# Reading a nanobody interface with CutA

Target, the divalent-cation tolerance protein CutA: MAYITIYSTYPNIKDAKKIATILLDKHLIACANFFPIESMYHRKGKTETAKEIVALYKTQKKHRKTIQKEIIQYHSYEIPCIIKLDMEANPSYQERITKETI

Starting nanobody: QVQLQESGGGLVQAGDSLRLSCAASGRTFSRLVMGWFRQAPGKEREFVAGIGWNGISTHYADFVKGRFTISRDNVKNTVYLQMNSLKPEDTAVYYCAAGSVRNIYDIATDVDYWGQGTQVTVSS

In silico complex, binder last:
């Protein structure tokens, strides 16, 4: 059984929590962690910065595509980033992920 | 280019409901964030509501939250503002707005296209 973390960004904590709640309620993730970041990128020919919130979702690989679809549907960005990170955790934590994301 | 045409304004009594519509001409409607603004006599135009590309994500100004609902129909290229429990303070010209923005919140400050406006008058 393969486990992943999904990295996704949001314009504020309220949005991050809204989407995390949807995913938790559908049993698609075991937990979400949030932390603030500062982002840099190009837009319309210039360098822009923005404050964002990263959410890290702990889940099973089998749920990746469903989670992506849910995030895209509810996200406030036109093109949200949704990055899969393969991971290995301690066995008891992996059991928790499996139990919470059936 | 996008052209926006509002309709549905009028004179109503306090406590009444009113539904504004905004028809968009153009084939890029689904790539735009849509919004509503209003301007009362002698005041600055102010943000009312915004709605994202698929019609699910919304954002409201604090003063209208709970009374107004924004929605969109990407088949009909139309955006709506359902206004309930209207107050005399809601009297204003209401403008449809559209923008090619990164997120739904940016429509409040970064508008690419404006409608002509429709008058809403709420009498006591």
């Amino acid at each position: 059984m393969a486990y992943i973390t999904i990295y996704s960004t949001y314009p504020n904590i309220k949005d991050a929590k809204k989407i995390a709640t949807i995913l938790l309620d559908k049993h698609l993730i075991a937990c979400a962690n949030f932390f603030p970041i500062e982002s840099m990128y190009h837009r319309k020919g210039k360098t822009e910065t923005a404050k964002e919130i990263v959410a890290l979702y702990k889940t099973q690989k089998k749920h990746r595509k469903t989670i992506q679809k849910e995030i895209i549907q509810y996200h406030s960005y036109e093109i949200p980033c949704i990055i899969k990170l393969d991971m290995e955790a301690n066995p008891s934590y992996q059991e928790r992920i499996t139990k919470e994301t059936i | 280019q996008v052209q926006l045409q509002e309709s549905g304004g009028g004179l109503v009594q306090a406590g009444d409901s009113l539904r504004l519509s905004c028809a968009a001409s153009g084939r890029t409607f689904s790539r735009l964030v849509m919004g509503w603004f209003r301007q009362a006599p002698g005041k600055e135009r102010e943000f009312v509501a915004g709605i994202g590309w698929n019609g699910i994500s919304t954002h409201y100004a604090d003063f209208v939250k709970g009374r107004f609902t924004i929605s969109r129909d990407n088949v009909k290229n139309t955006v709506y503002l359902q206004m309930n429990s209207l107050k005399p303070e809601d009297t204003a010209v209401y403008y449809c707005a559209a923008g090619s923005v990164r997120n739904i919140y940016d429509i409040a400050t970064d508008v690419d296209y404006w409608g002509q406006g429709t008058q809403v008058t709420v009498s006591s």

The site centres on the target loop H75–I79 and the helical I72–Y74 before it. Beside them lie target Y41, R43, A50 and E52 on strands, K44 in a loop, and a patch around P11 and D15.

All structures and binding effects here come from computation, not from experiment. Numbering runs sequentially along each chain. Every mutation is made in the parent, the best nanobody so far, which changes only where stated.

## The site's flanks

Should I expect I56→Q + N103→S to boost binding?

Prediction: No, expect about the same. Q56 gives up isoleucine's packing against target Q73 and Y74, while S103 still rests on target Y77. A new salt bridge from binder D110 to target R43 may compensate.

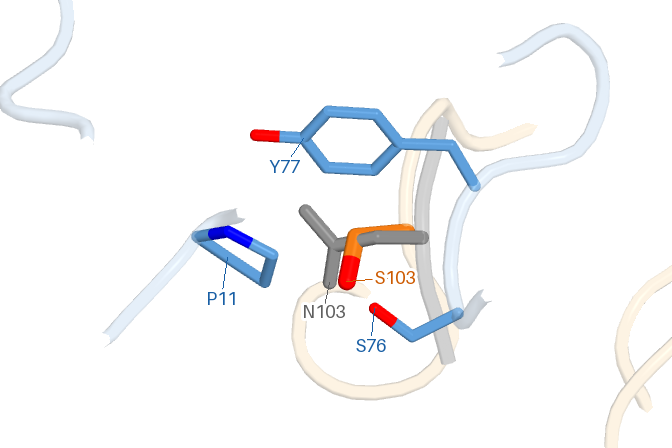
N103→S beside target P11, S76 and Y77, with the old side chain gray, the new orange and the target's residues blue. Here and below, any dashes link polar atoms that lie close in one sampled model; the text follows the consensus of the predictions, so the two can differ.

Does S100→D + N103→Y favour binding or disfavour it?

Prediction: Strongly disfavours it. The parent's S100 backbone hydrogen-bonds to target R43, and its N103 lies against target Y77. With charge and bulk added together, the nanobody cannot be placed reliably.

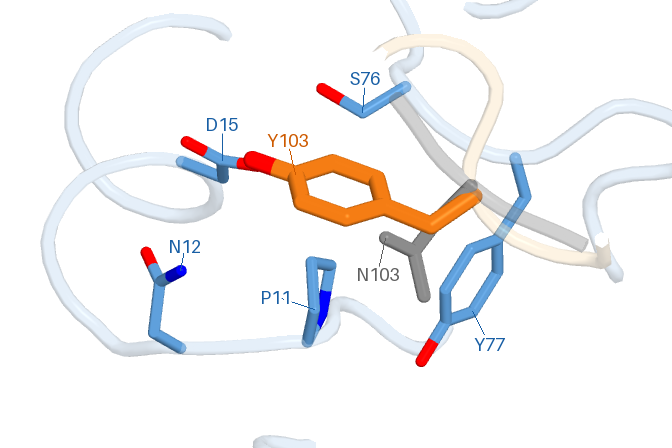
N103→Y near target P11, N12, D15, S76 and Y77.

Does V33→T + D110→E leave binding unchanged?

Prediction: No, binding goes up. Threonine's hydroxyl bonds to target E78, where valine has no steady contact. D110 only grazes target K44, but the longer glutamate forms salt bridges with both R43 and K44. Either gain could outweigh the few CDR2 contacts lost. This design becomes the parent.

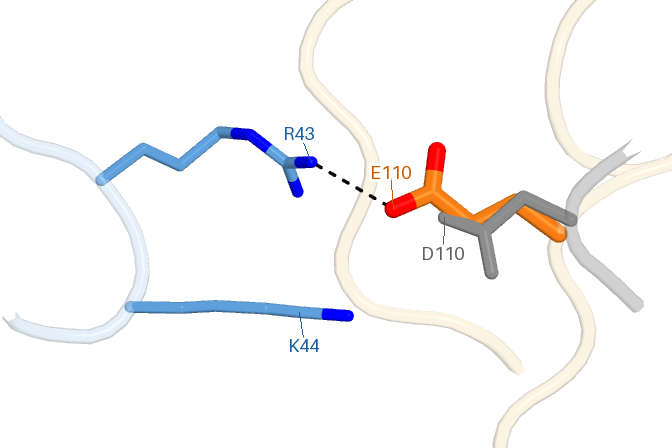
D110→E with target R43 and K44.

## Along the central loop

Should I expect W53→P + I104→P to boost binding?

Prediction: No, expect a steep decline. Binder W53 and I104 make backbone hydrogen bonds to target E78 and S76, respectively. Proline lacks an amide hydrogen and restricts the backbone, which may explain why no convincing complex emerges.

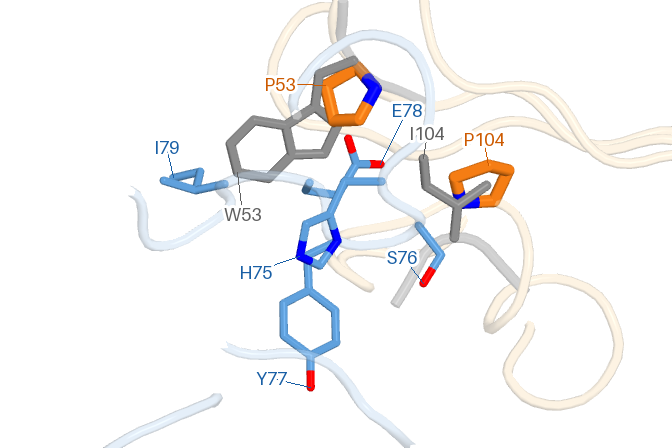
W53→P + I104→P laid onto the parent's pose, along target H75–I79.

Does G52→A + N103→K favour binding or disfavour it?

Prediction: Heavily disfavours it. In the parent, G52 skims target E78, and N103 bonds to target S76 and packs against Y77. The larger replacements may fit poorly, but their placement is too uncertain to tell.

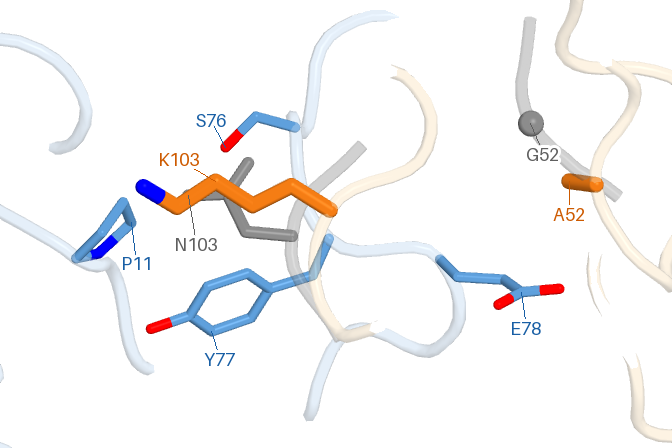
G52→A + N103→K near target P11, S76, Y77 and E78.

Does N103→Y + I104→V leave binding unchanged?

Prediction: No, binding drops sharply. The original pair holds target S76–E78, whereas this design has no dependable fit. Both designs containing Y103 fare badly, suggesting that the ring is too bulky.

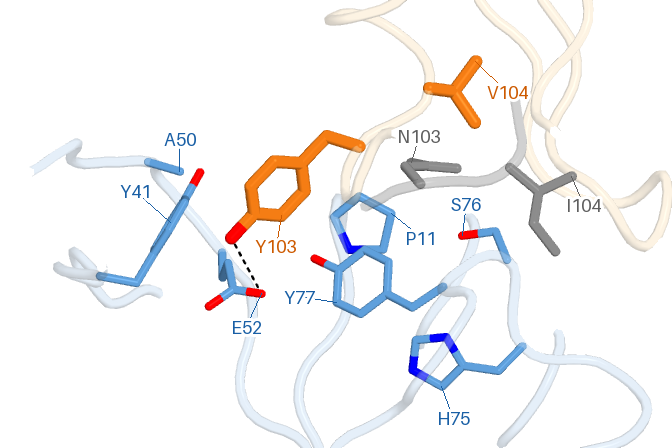
N103→Y + I104→V amid target P11, Y41, S76 and Y77.

Should I expect T33→V + Y105→F to boost binding?

Prediction: No, expect a large decline. Each mutation removes a hydroxyl. That of T33 bonds to target E78, while Y105 simply leans on target S76. The lost bond is a plausible cause, though the new contacts are unresolved.

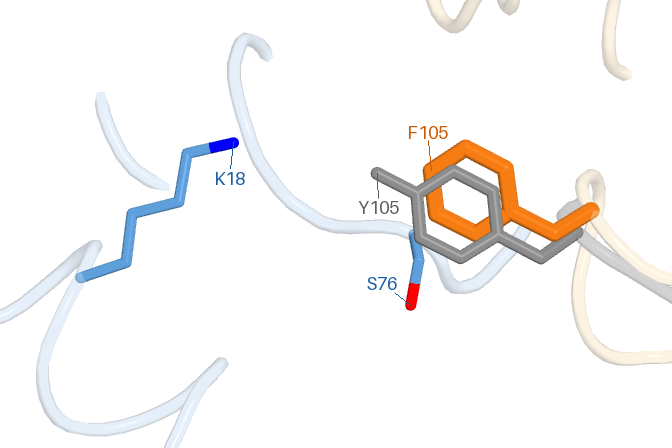
Y105→F beside target K18 and S76.

Does S57→V favour binding or disfavour it?

Prediction: Favours it. Serine bonds to the backbone of target H75, whereas valine only brushes I72, Q73 and H75, so the contacts do not explain the gain. V57 joins the parent.

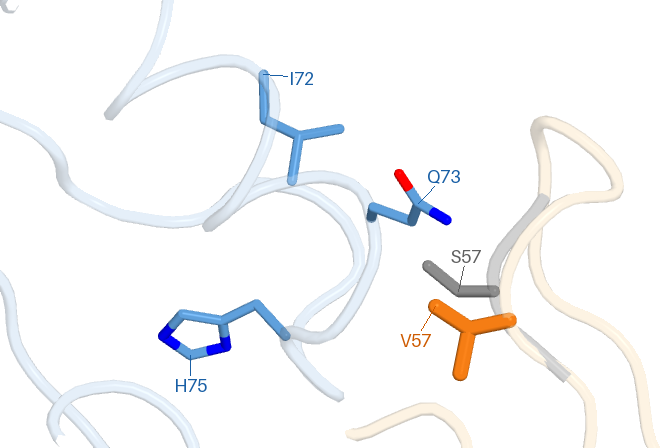
S57→V beside target I72, Q73 and H75.

Does T33→F + R102→G leave binding unchanged?

Prediction: No, binding falls a long way. Phenylalanine cannot reproduce threonine's bond to target E78. Glycine removes a side chain that packs against target Y41 and Y77 and pairs with target E52. No clear binding mode remains.

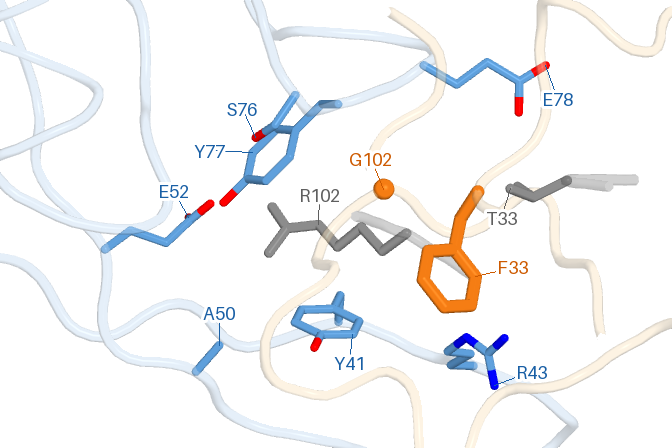
T33→F + R102→G among target Y41, E52, Y77 and E78.

Should I expect T33→I + I56→V to boost binding?

Prediction: No, expect a severe decline. V56 keeps the packing against target Q73 and adds Y74. However, nonpolar I33 cannot bond to target E78, and binder W53 loses its hydrogen bonds there too, making position 33 the likelier cause.

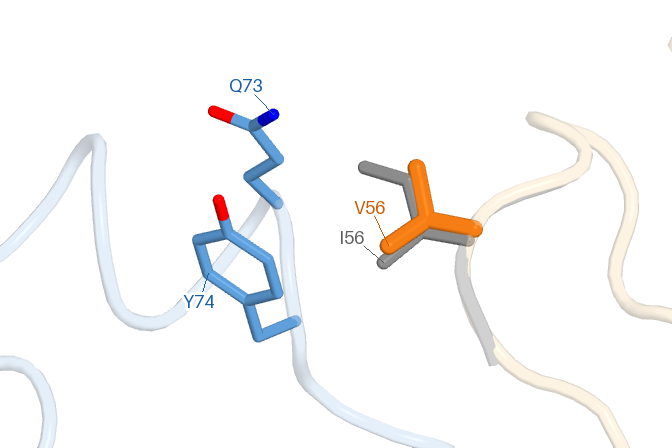
I56→V at target Q73 and Y74, with the parent laid onto the new pose.

## CDR3 between loop and strands

Does N103→S favour binding or disfavour it?

Prediction: Disfavours it. The shorter serine stays against target Y77 but loses asparagine's bond to S76. Hydrogen bonds from binder T33 and W53 to target E78 also disappear.

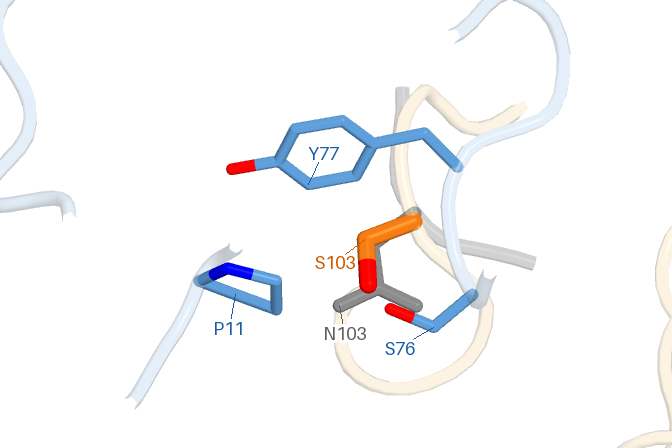
N103→S with target P11, S76 and Y77.

Does S100→D leave binding unchanged?

Prediction: No, binding goes down. The backbone now bonds to target K44 as well as R43, but the carboxylate sits near target E78 and probably repels it. Binder T33 and W53 again lose their bonds to that glutamate.

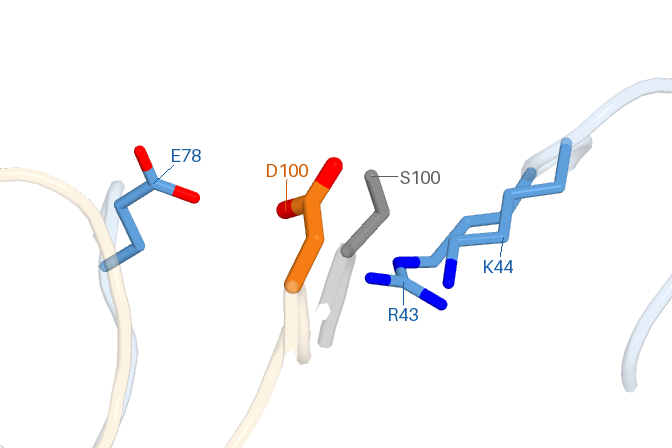
S100→D near target R43, K44 and E78.

Should I expect S100→G + N103→G to boost binding?

Prediction: No, expect a major decline. The parent's contacts with target R43, S76 and Y77 give way to an uncertain arrangement. Besides removing side chains, the glycines may leave CDR3 too flexible.

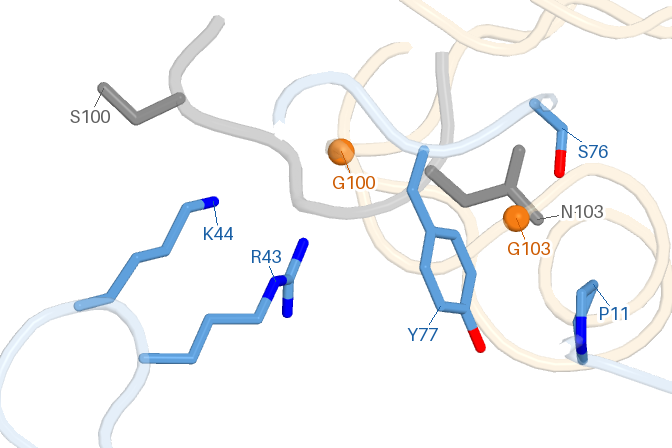
S100→G + N103→G near target R43, K44, S76 and Y77.

Does N103→S + I104→V favour binding or disfavour it?

Prediction: Favours it. S103 again keeps only the target Y77 contact, and V104 sheds isoleucine's packing but retains the backbone bond to target S76. CDR2 gains contacts with target Q73, Y74 and S76. Since N103→S alone sets the same parent back, valine makes the difference, perhaps by letting the loops settle differently. Both mutations carry forward.

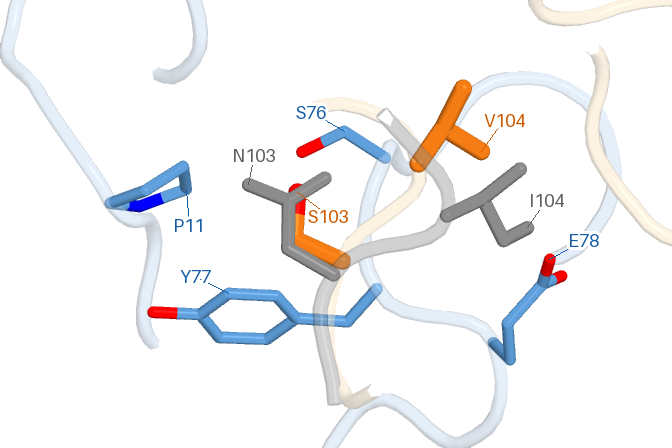
N103→S + I104→V beside target P11, S76, Y77 and E78.

Does R102→K + Y105→I leave binding unchanged?

Prediction: No, binding drops steeply. Lysine keeps the charge that pairs with target E52 but lacks arginine's flat, branched tip, which suits target Y41 and Y77. Isoleucine cannot replace tyrosine's hydrogen bond to target D15. Either loss could account for the poorly defined complex.

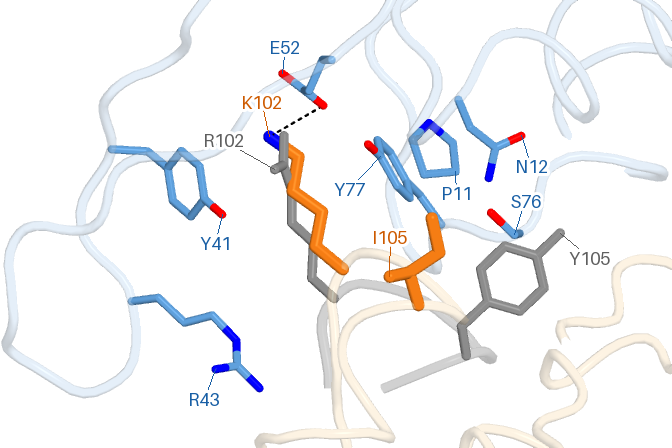
R102→K + Y105→I among target P11, Y41, E52, S76 and Y77.

## CDR2 at the helix end

Should I expect I56→Q + V57→D to boost binding?

Prediction: No, expect a sharp decline. The parent's two nonpolar side chains cover target Q73, Y74 and S76. Polar replacements are probably costly to bury here, and no reliable orientation appears.

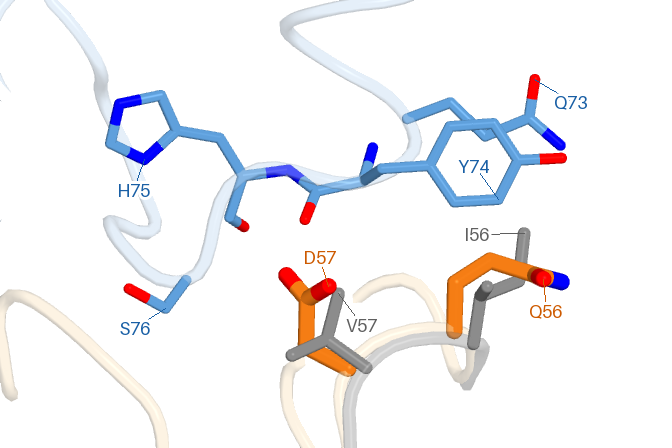
I56→Q + V57→D laid onto the parent's pose, along target Q73–S76.

Does G52→R + W53→R favour binding or disfavour it?

Prediction: Favours it. Where glycine hardly reaches target E78, R52 forms a salt bridge, lies along the loop and bonds to the backbones of target I72, H75, Y77 and E78. R53 trades tryptophan's side-chain hydrogen bond and target I79 contact for another salt bridge to E78. Positive charge plausibly suits both the glutamate and the carbonyls at the helix end. Both arginines enter the parent, their separate contributions unknown.

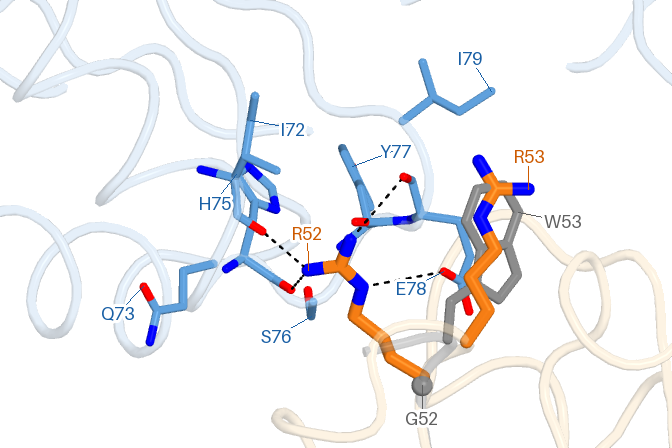
G52→R + W53→R beside target I72, Q73 and H75–I79.

## The strand face

Does R102→T + E110→H leave binding unchanged?

Prediction: No, binding falls heavily. T102 keeps the backbone bond to target E78 but loses arginine's hold on target Y41, E52 and Y77. Mostly neutral H110 forfeits the salt bridges to target R43 and K44.

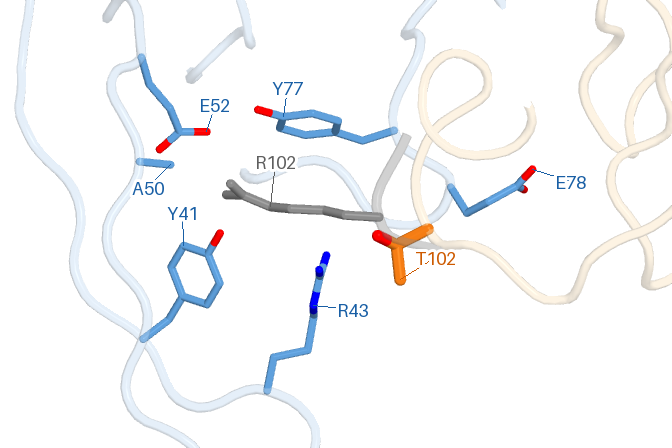
R102→T among target Y41, R43, E52, Y77 and E78.

Should I expect R102→A + S103→D to boost binding?

Prediction: No, expect a large decline. Alanine removes the same arginine side chain, while aspartate puts a charge where serine meets target Y77. A more negative loop may suit target E52 and E78 poorly, though no trustworthy structure confirms this.

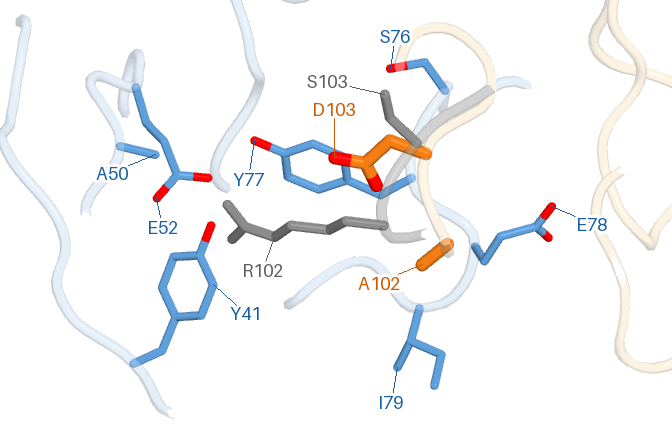
R102→A + S103→D laid onto the parent's pose, near target Y41, E52, Y77 and E78.

## The whole interface

The best design, predicted to bind far better than the start, carries V33→T + G52→R + W53→R + S57→V + N103→S + I104→V + D110→E.

Its sequence: QVQLQESGGGLVQAGDSLRLSCAASGRTFSRLTMGWFRQAPGKEREFVAGIRRNGIVTHYADFVKGRFTISRDNVKNTVYLQMNSLKPEDTAVYYCAAGSVRSVYDIATEVDYWGQGTQVTVSS

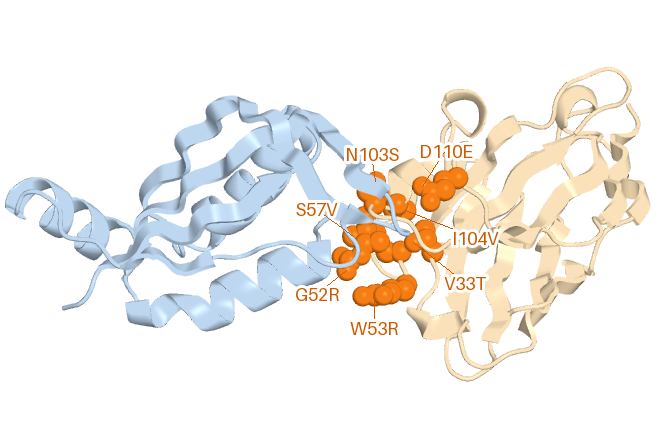
The final complex, with the target pale blue, the binder pale orange and side chains that differ from the start as orange spheres.

The predictions favour surrounding target E78 with hydrogen-bond donors and positive charge, supplied by binder T33, R52 and R53. They also favour arginine at binder 102, against target Y41, Y77 and E52, and glutamate at binder 110, facing target R43 and K44.

Nonpolar binder I56 and V57 suit the helix end. The compact S103 and V104 work as a pair along the target loop, preserving the backbone bond to target S76, while binder Y105 offers a ring and hydroxyl to target P11 and D15.

The predictions disfavour aspartate at binder 100, close to target E78. Judging from combined mutations, they also argue against nonpolar residues at binder 33, proline at 53 or 104, a polar pair at 56 and 57, any tested replacement of R102, and bulk or charge at 103.